Student: One arginine on this target sits between two glutamates of the binder, one from each antibody chain. The target is a HypC/HybG/HupF family hydrogenase formation chaperone from Actinomycetes, with this sequence: MCLGELAEVLQVGPGPRALVRAGRRPTTVSLLTLEEPVAAGDWVVCHSGFALSRVTATEAAEAAAIRATADPQTMKATTTEDEQ

The starting antibody Fv is: VH: QVQLVQSGAEVKKPGASVKVSCKASGYNIIDYELNWMRQAPGQGLEWMGWINPLLPITTYADKFQGRVTFTLDTSISTAYMELSRLRSDDTAVYYCARSLHLGVGFGPAYWGQGTLVTVSS VL: DVVMTQSPLSLPVTLGQPASISCRSSQSVLYEYGGNYLHWYLQKPGQSPQLLIYLASNRASGVPDRFSGSGSGTDFTLKISRVEAEDVGVYYCMQNFEMPETFGQGTKLEIK

Here is the predicted structure of the unmutated complex.
């Protein structure tokens, strides 16, 4: 099952948007499909530019550790599915 | 359909400034980061920086820091790049480009047609 | 800054033959939570650059399947299975994992 990209929330708003960090660069995601509040320091799982769920920093680190033990090509396939 | 239409060619003298416009259609300009690149005649592509309109945040490549400014006018869906203290080696085609997708890791995909800026005495 | 190094810089190819372009980054461009932030562009003569491949291996919309991208981390390859006349131009790899975002020097593909 593809999980999408993980990103750290830097700032919420203005509007139903958040600035997140993916790698060493910031980018914008939509919060329109997220039904729970987020704050700076939270992590989100993103698909096609939408934040789908909030995860804690601990949960994000655990997910990253699991992905790191998997084939890097599996991570690329997961990212590709985010664009269907 | 996403389109970026840039202002026309400019001829400037050394020491002047130029302001290139990039009018967006087919999407909401506040939602996507916009990159600025340039290409000197016969040379490769050079990233000048980008603007994320949310805050906004701008990042300029070091060689342009202090001479370039990116701005937005969301009421007319237009981005601007202003480069000051022009030198002859600033002669180039200047491009605006929007990322492929909202979200992480996507590169510039929708490019303007380019604006030739010629700096000569 | 991440330096992107392409080879070859000039690539004369016979029509119908395969072509391969290498791109190497001075640092990994792999985001452990998302993928390789490496993209390929073609600039045809007199035109703006057009996106061919994004995230190392995904063809952009409208790009023929004779174009493919591969690689991970620091080493990437663009392949054209059979070169056609409309493939003439300059190919660039580009990374946007780290700012400043950087392009390779370009590879000029021409028909010999």
């Amino acid at each position: 099952m593809c999980l999408g990209e993980l990103a750290e929330v830097l700032q919420v708003g203005p509007g139903p948007r958040a600035l997140v960090r993916a790698g060493r660069r910031p980018t914008t995601v939509s919060l329109l499909t997220l039904e729970e509040p987020v704050a700076a320091g939270d992590w989100v799982v993103c698909h096609s530019g939408f934040a789908l769920s909030r995860v804690t920093a601990t949960e994000a680190a655990e997910a990253a550790a699991i992905r790191a033990t998997a084939d890097p090509q599996t991570m690329k396939a997961t990212t590709t599915e985010d664009e269907q | 359909q996403v389109q970026l239409v840039q202002s026309g060619a400019e001829v400037k003298k050394p020491g002047a400034s130029v302001k290139v416009s990039c009018k967006a259609s087919g999407y909401n300009i506040i939602d996507y980061e916009l990159n600025w690149m340039r290409q000197a005649p016969g040379q490769g592509l050079e990233w000048m920086g980008w603007i994320n309109p949310l805050l906004p945040i701008t990042t300029y490549a070091d060689k342009f820091q202090g001479r370039v400014t990116f701005t937005l006018d969301t009421s007319i869906s237009t981005a601007y790049m202003e480069l000051s203290r022009l030198r002859s080696d600033d002669t180039a085609v200047y491009y605006c480009a929007r990322s492929l997708h909202l979200g992480v890791g996507f590169g510039p995909a929708y490019w303007g047609q380019g604006t030739l800026v010629t700096v000569s005495s | 800054d991440v330096v992107m190094t392409q080879s070859p810089l000039s690539l004369p190819v016979t029509l119908g033959q395969p072509a391969s372009i290498s791109c190497r980054s001075s640092q990994s461009v792999l985001y452990e939570y998302g993928g390789n932030y490496l993209h390929w562009y073609l600039q045809k003569p007199g035109q703006s650059p057009q996106l061919l491949i994004y995230l190392a291996s995904n063809r952009a919309s409208g790009v023929p399947d004779r174009f493919s991208g591969s690689g991970s981390g620091t080493d990437f390859t663009l392949k054209i299975s059979r070169v056609e006349a409309e493939d003439v131009g300059v190919y660039y790899c580009m990374q946007n994992f780290e700012m400043p975002e950087t392009f390779g020097q370009g590879t000029k593909l021409e028909i010999k």

Tutor: That is Arg25. Binder residues carry H: or L: for heavy or light, target residues have no prefix, and numbering runs sequentially along each chain. All structures and binding effects here are computed, not measured in a laboratory.

Student: What's the binding outcome of L:phenylalanine 97 to histidine?

Tutor: No meaningful shift is predicted, so phenylalanine stays. It lies against Gly23, whereas histidine leans on neighbouring Arg24. Either ring seems acceptable beside this target loop.

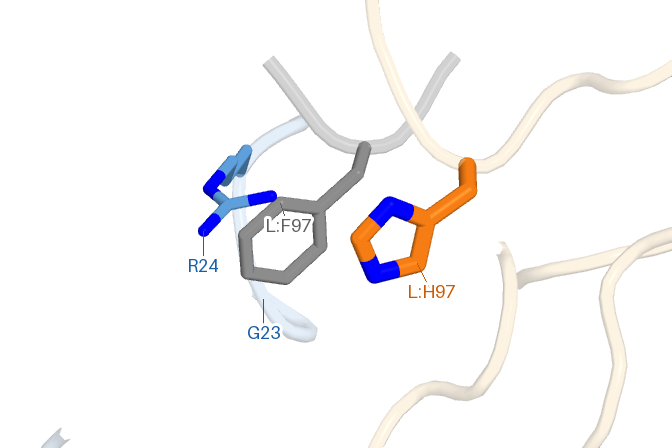
L:phenylalanine 97 to histidine near Gly23 and Arg24, with the old side chain gray, the new one orange and target residues blue. The close-ups each come from a single predicted structure, whose polar contacts are dashed; the description keeps to bonds found in a majority of the models.

Student: Is L:tyrosine 33 to methionine bad news for binding?

Tutor: Neither good nor bad in the prediction, and tyrosine is kept. Methionine preserves the backbone hydrogen bond with Leu6 and the packing against Leu6, Trp43 and Ala64. Contacts with Ala60 and Arg67 go, the pose shifts, and L:Phe97 leaves Gly23. The backbone bond and a sizeable hydrophobic side chain may be enough here.

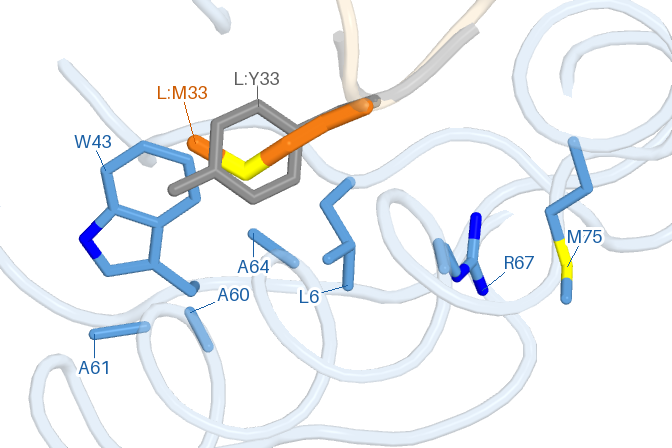
L:tyrosine 33 to methionine, with Leu6, Trp43, Ala60, Ala64 and Arg67.

Student: Is the L:glutamate 98 to glycine candidate a gain, a loss or neutral?

Tutor: A predicted loss, so it is dropped. Glutamate rests against Arg24 and forms a salt bridge with it. Glycine has no side chain for either job, which probably explains the result, though this candidate cannot be placed reliably on the target.

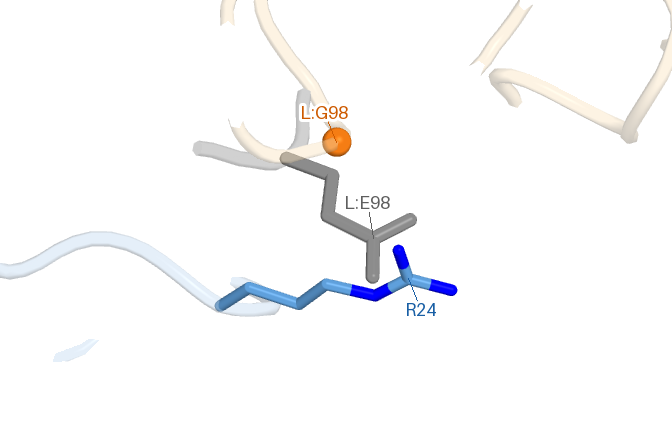
L:glutamate 98 to glycine, beside Arg24.

Student: What comes of H:asparagine 52 to glutamine?

Tutor: A reduction in predicted binding. Asparagine hydrogen-bonds to Thr28, while the glutamine candidate has no dependable pose. Both carry an amide, so the extra length may put that group out of position.

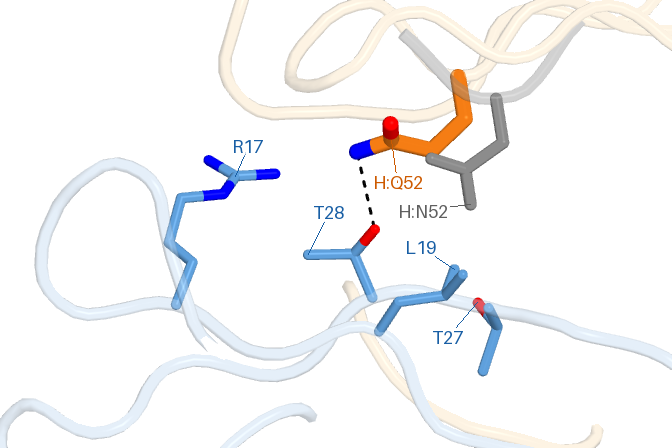
H:asparagine 52 to glutamine, with Arg17, Leu19, Thr27 and Thr28.

Student: Does H:leucine 55 to phenylalanine hurt binding?

Tutor: No, it is predicted to help, and this becomes the best design so far. Leucine touches Gln11 and Leu19. Phenylalanine keeps both and also reaches Pro14, Ala18 and Thr28. Its broad, flat ring plausibly covers more of these target strands and shields more nonpolar surface from water.

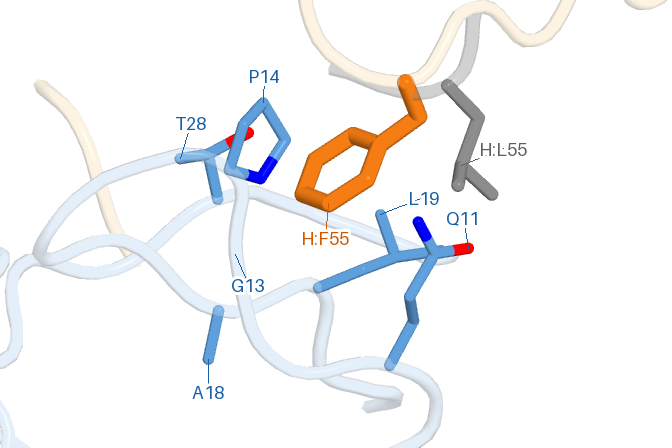
H:leucine 55 to phenylalanine, with Gln11, Pro14, Ala18, Leu19 and Thr28.

Student: With H:Phe55 carried forward, how would you label H:glutamate 33 to tryptophan?

Tutor: A large computed loss. Glutamate makes a salt bridge with Arg25 and a hydrogen bond to Thr27. With tryptophan, no trustworthy pose emerges. A bulky neutral ring cannot supply the charge pairing and may crowd this polar spot.

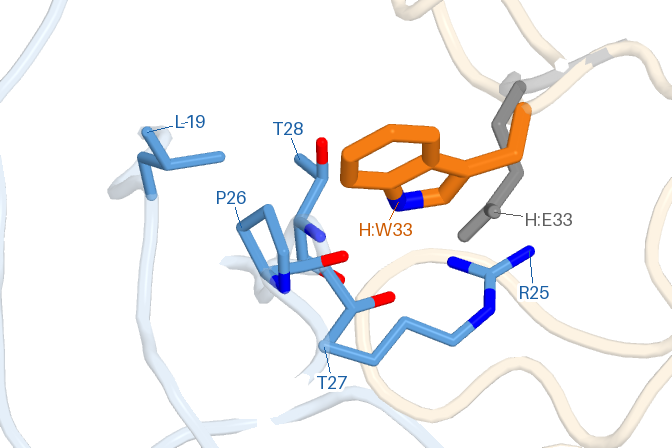
H:glutamate 33 to tryptophan, laid onto the earlier design's pose, with Arg25, Pro26 and Thr27.

Student: What's the outcome of L:methionine 99 to isoleucine?

Tutor: No meaningful shift in modelled binding, so methionine remains. It lies along Arg25, whereas the shorter, branched isoleucine only grazes Arg24. H:Glu33 picks up packing against Thr27, which might compensate, or the methionine contact may simply matter little.

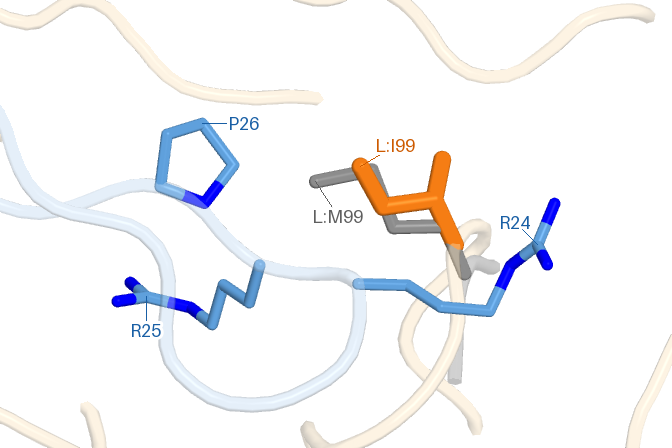
L:methionine 99 to isoleucine, with Arg24, Arg25 and Pro26.

Student: Is H:isoleucine 57 to lysine bad news?

Tutor: Yes, binding is expected to weaken. Isoleucine sits against Leu19, one hydrophobic side chain on another. Lysine finds no lasting partner on the target, and its flexible, charged side chain probably prefers water.

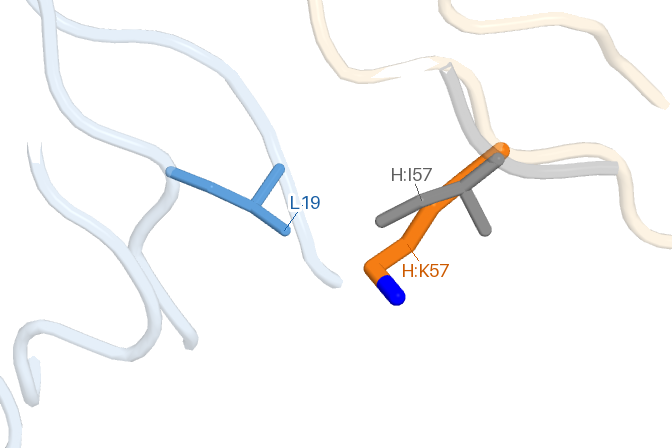
H:isoleucine 57 to lysine, beside Leu19.

Student: Gain, loss or neutral for H:glycine 105 to proline?

Tutor: A large predicted gain, making this the best design so far. Glycine has no stable target contact, but proline nestles against Ala22 and Arg25. Elsewhere, L:Tyr31 gains a hydrogen bond to the Arg21 backbone, and L:Tyr37 gains a hydrogen bond and packing with Glu5, although H:Val104 loses Ala22. Proline adds nonpolar surface and restricts the backbone, so it may both fill a gap and steady the third heavy-chain binding loop.

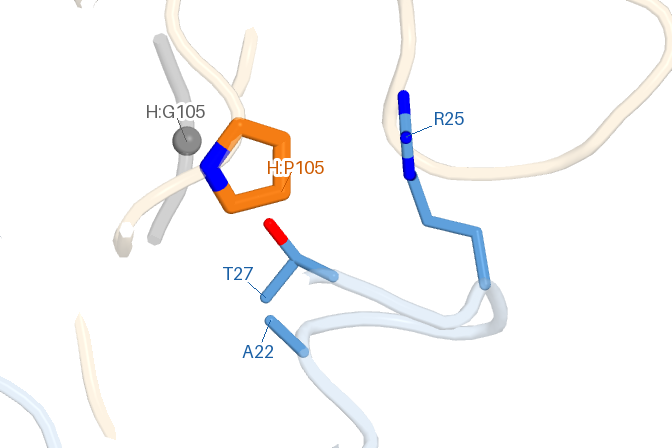
H:glycine 105 to proline, with Ala22, Arg25 and Thr27.

Student: Building on H:Phe55 and H:Pro105, what does L:asparagine 96 to aspartate do?

Tutor: It reduces predicted binding and is set aside. Both residues only brush Arg25, and H:Glu33 even gains a hydrogen bond to Thr27, so the contacts don't explain it. Adding an acid near an arginine is no guarantee of a useful salt bridge.

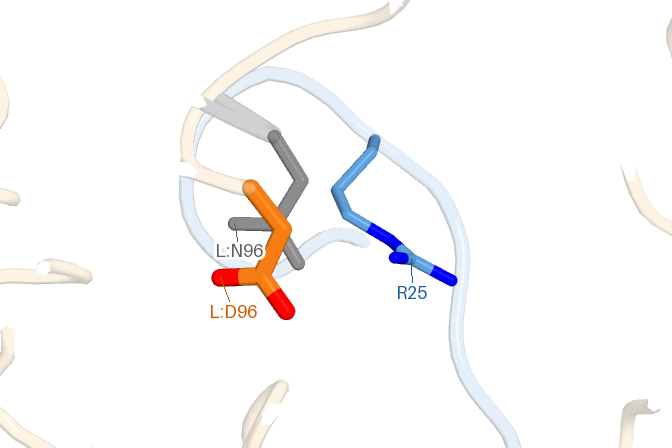
L:asparagine 96 to aspartate, beside Arg25.

Student: Does binding suffer with H:histidine 101 to glutamine?

Tutor: No, it is computed to be about the same, and histidine stays. Either polar side chain just skims Ser48 and Gly49, so there seems to be little at stake in the exchange.

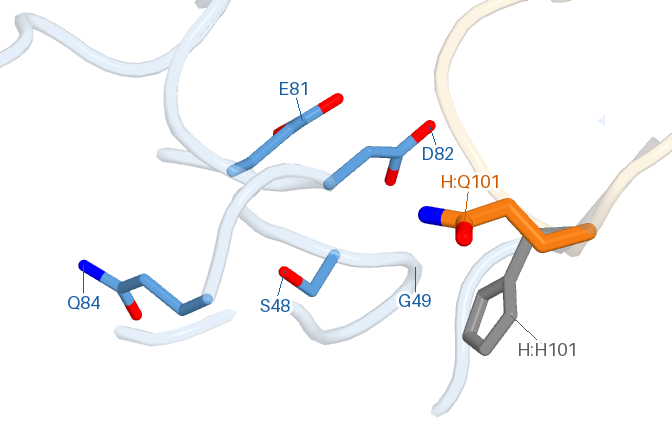
H:histidine 101 to glutamine, with Ser48 and Gly49.

Student: Which label fits L:tyrosine 54 to phenylalanine?

Tutor: Neutral, by prediction, so the substitution is not adopted. Neither ring at this framework position holds a target contact, which suggests the hydroxyl is dispensable. H:Leu102 loses its packing against Arg17 without evident cost.

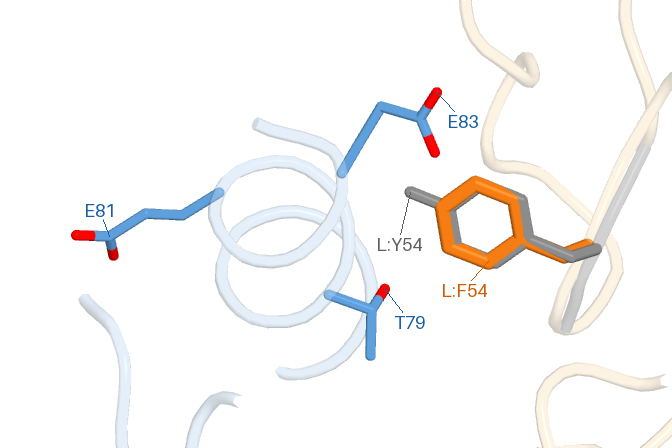
L:tyrosine 54 to phenylalanine, with Thr79, Glu81 and Glu83.

Student: What's the binding outcome of H:leucine 102 to phenylalanine?

Tutor: No meaningful shift is expected, and leucine is retained. Leucine touches Arg17 and Thr28. Phenylalanine keeps Thr28 and trades Arg17 for Ser30, Gly49 and Phe50, while the L:Gly35 backbone loses its hydrogen bond to Glu5. The new contacts may merely offset the lost ones.

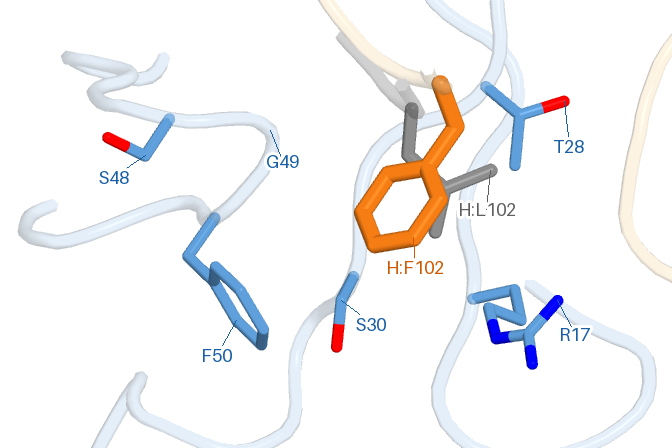
H:leucine 102 to phenylalanine, with Arg17, Thr28, Ser30, Gly49 and Phe50.

Student: Is H:valine 104 to tyrosine bad news for binding?

Tutor: Yes, the prediction is worse. Valine rests against Glu5. Tyrosine does too, adding a hydrogen bond to it and reaching Cys46 and Gly49, while H:Glu33 gains a hydrogen bond to Thr27. But Thr28 loses both its packing with H:Leu102 and its backbone pairing with H:Gly103, and H:Pro105 comes off Arg25. The larger ring seems to win its own contacts by unseating the rest of its loop.

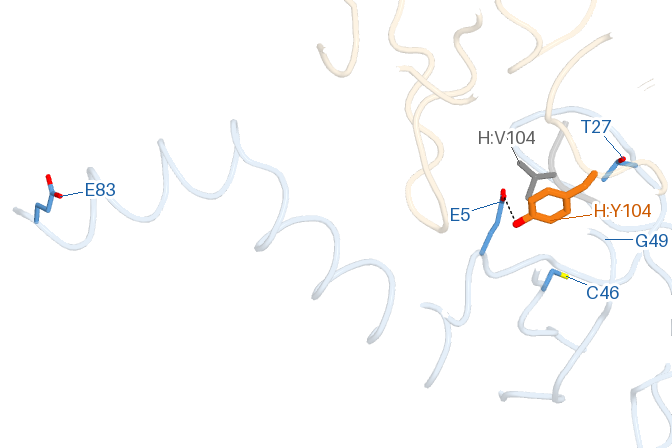
H:valine 104 to tyrosine, with Glu5, Thr27, Cys46 and Gly49.

Student: Would you call L:tyrosine 37 to glutamine a gain, a loss or neutral?

Tutor: A large loss in predicted binding. Tyrosine hydrogen-bonds to Glu5 and lies against Glu5, Ala22 and Gly23. The glutamine candidate's placement is too uncertain to read. An amide can form hydrogen bonds, but it presumably lacks the ring's reach and rigid surface.

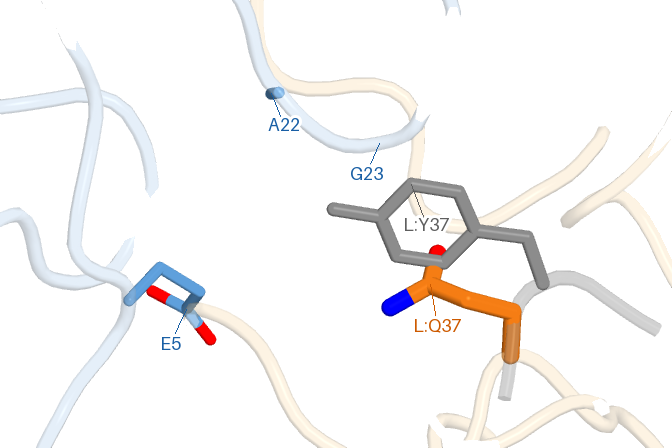
L:tyrosine 37 to glutamine, with Glu5, Ala22 and Gly23.

Student: What comes of H:glutamate 33 to aspartate?

Tutor: A large reduction in modelled binding. The salt bridge with Arg25 survives, and H:Trp50 gains contact with that arginine. However, L:Gly35 loses its bond to Glu5, L:Tyr37 leaves Gly23, and L:Phe97 leaves Arg24. Perhaps the shorter acid holds Arg25 only at the expense of the light chain's fit. Together with the tryptophan candidate, this suggests that length matters as well as charge.

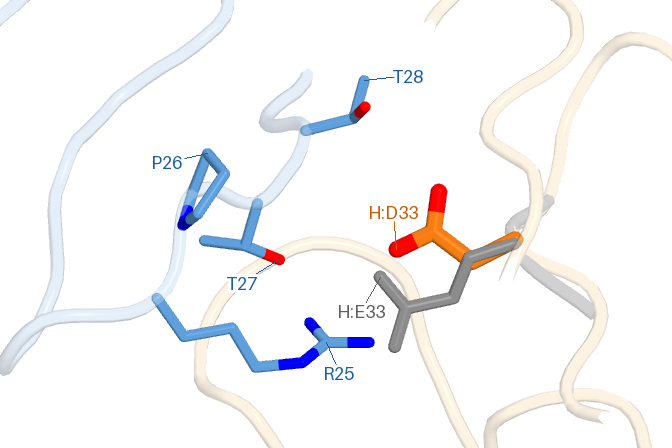
H:glutamate 33 to aspartate, with Arg25, Pro26, Thr27 and Thr28.

Student: Which design is best overall?

Tutor: The one combining H:leucine 55 to phenylalanine with H:glycine 105 to proline: VH: QVQLVQSGAEVKKPGASVKVSCKASGYNIIDYELNWMRQAPGQGLEWMGWINPLFPITTYADKFQGRVTFTLDTSISTAYMELSRLRSDDTAVYYCARSLHLGVPFGPAYWGQGTLVTVSS VL: DVVMTQSPLSLPVTLGQPASISCRSSQSVLYEYGGNYLHWYLQKPGQSPQLLIYLASNRASGVPDRFSGSGSGTDFTLKISRVEAEDVGVYYCMQNFEMPETFGQGTKLEIK

It is predicted to bind far better than the start, with moderate confidence in the modelled interface.

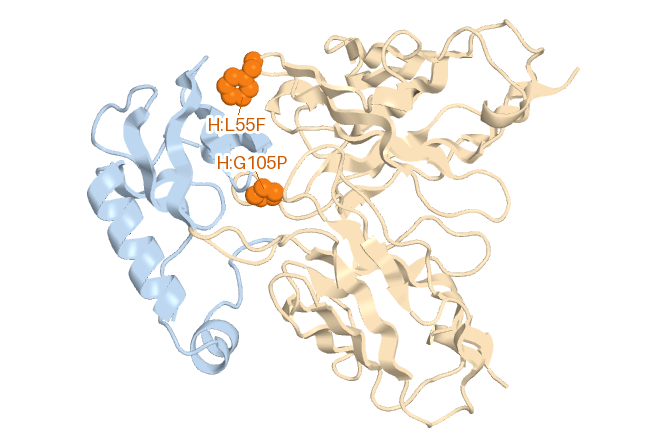
The whole final complex, with the target pale blue, the binder pale orange, and H:Phe55 and H:Pro105 as orange spheres.

Student: So what does this target want from a binder?

Tutor: The predictions favor acids facing its arginines, notably a full-length glutamate at H:33 for Arg25 and L:Glu98 for Arg24. L:Glu101 and H:Asp31 also form salt bridges, with Arg25 and Arg17 respectively, though no candidate tests them. Around Leu19, they favor hydrophobic cover from aromatic H:Phe55 and aliphatic H:Ile57. Thr28 is served by the short amide of H:Asn52 and the backbone of H:Gly103. From Glu5 across to Ala22 and Arg25, the preferred set is compact H:Val104, rigid H:Pro105 and the hydrogen-bonding ring of L:Tyr37.

The substitutions tried at L:33, L:54, L:97, L:99, H:101 and H:102 make little predicted difference. The predictions argue against shortening or neutralizing the acid at H:33, removing it at L:98, adding one at L:96, lengthening the amide at H:52, putting lysine beside Leu19, or giving up the ring at L:37. They also disfavor bulk at H:104, where new contacts come with the loss of backbone pairing to Thr28.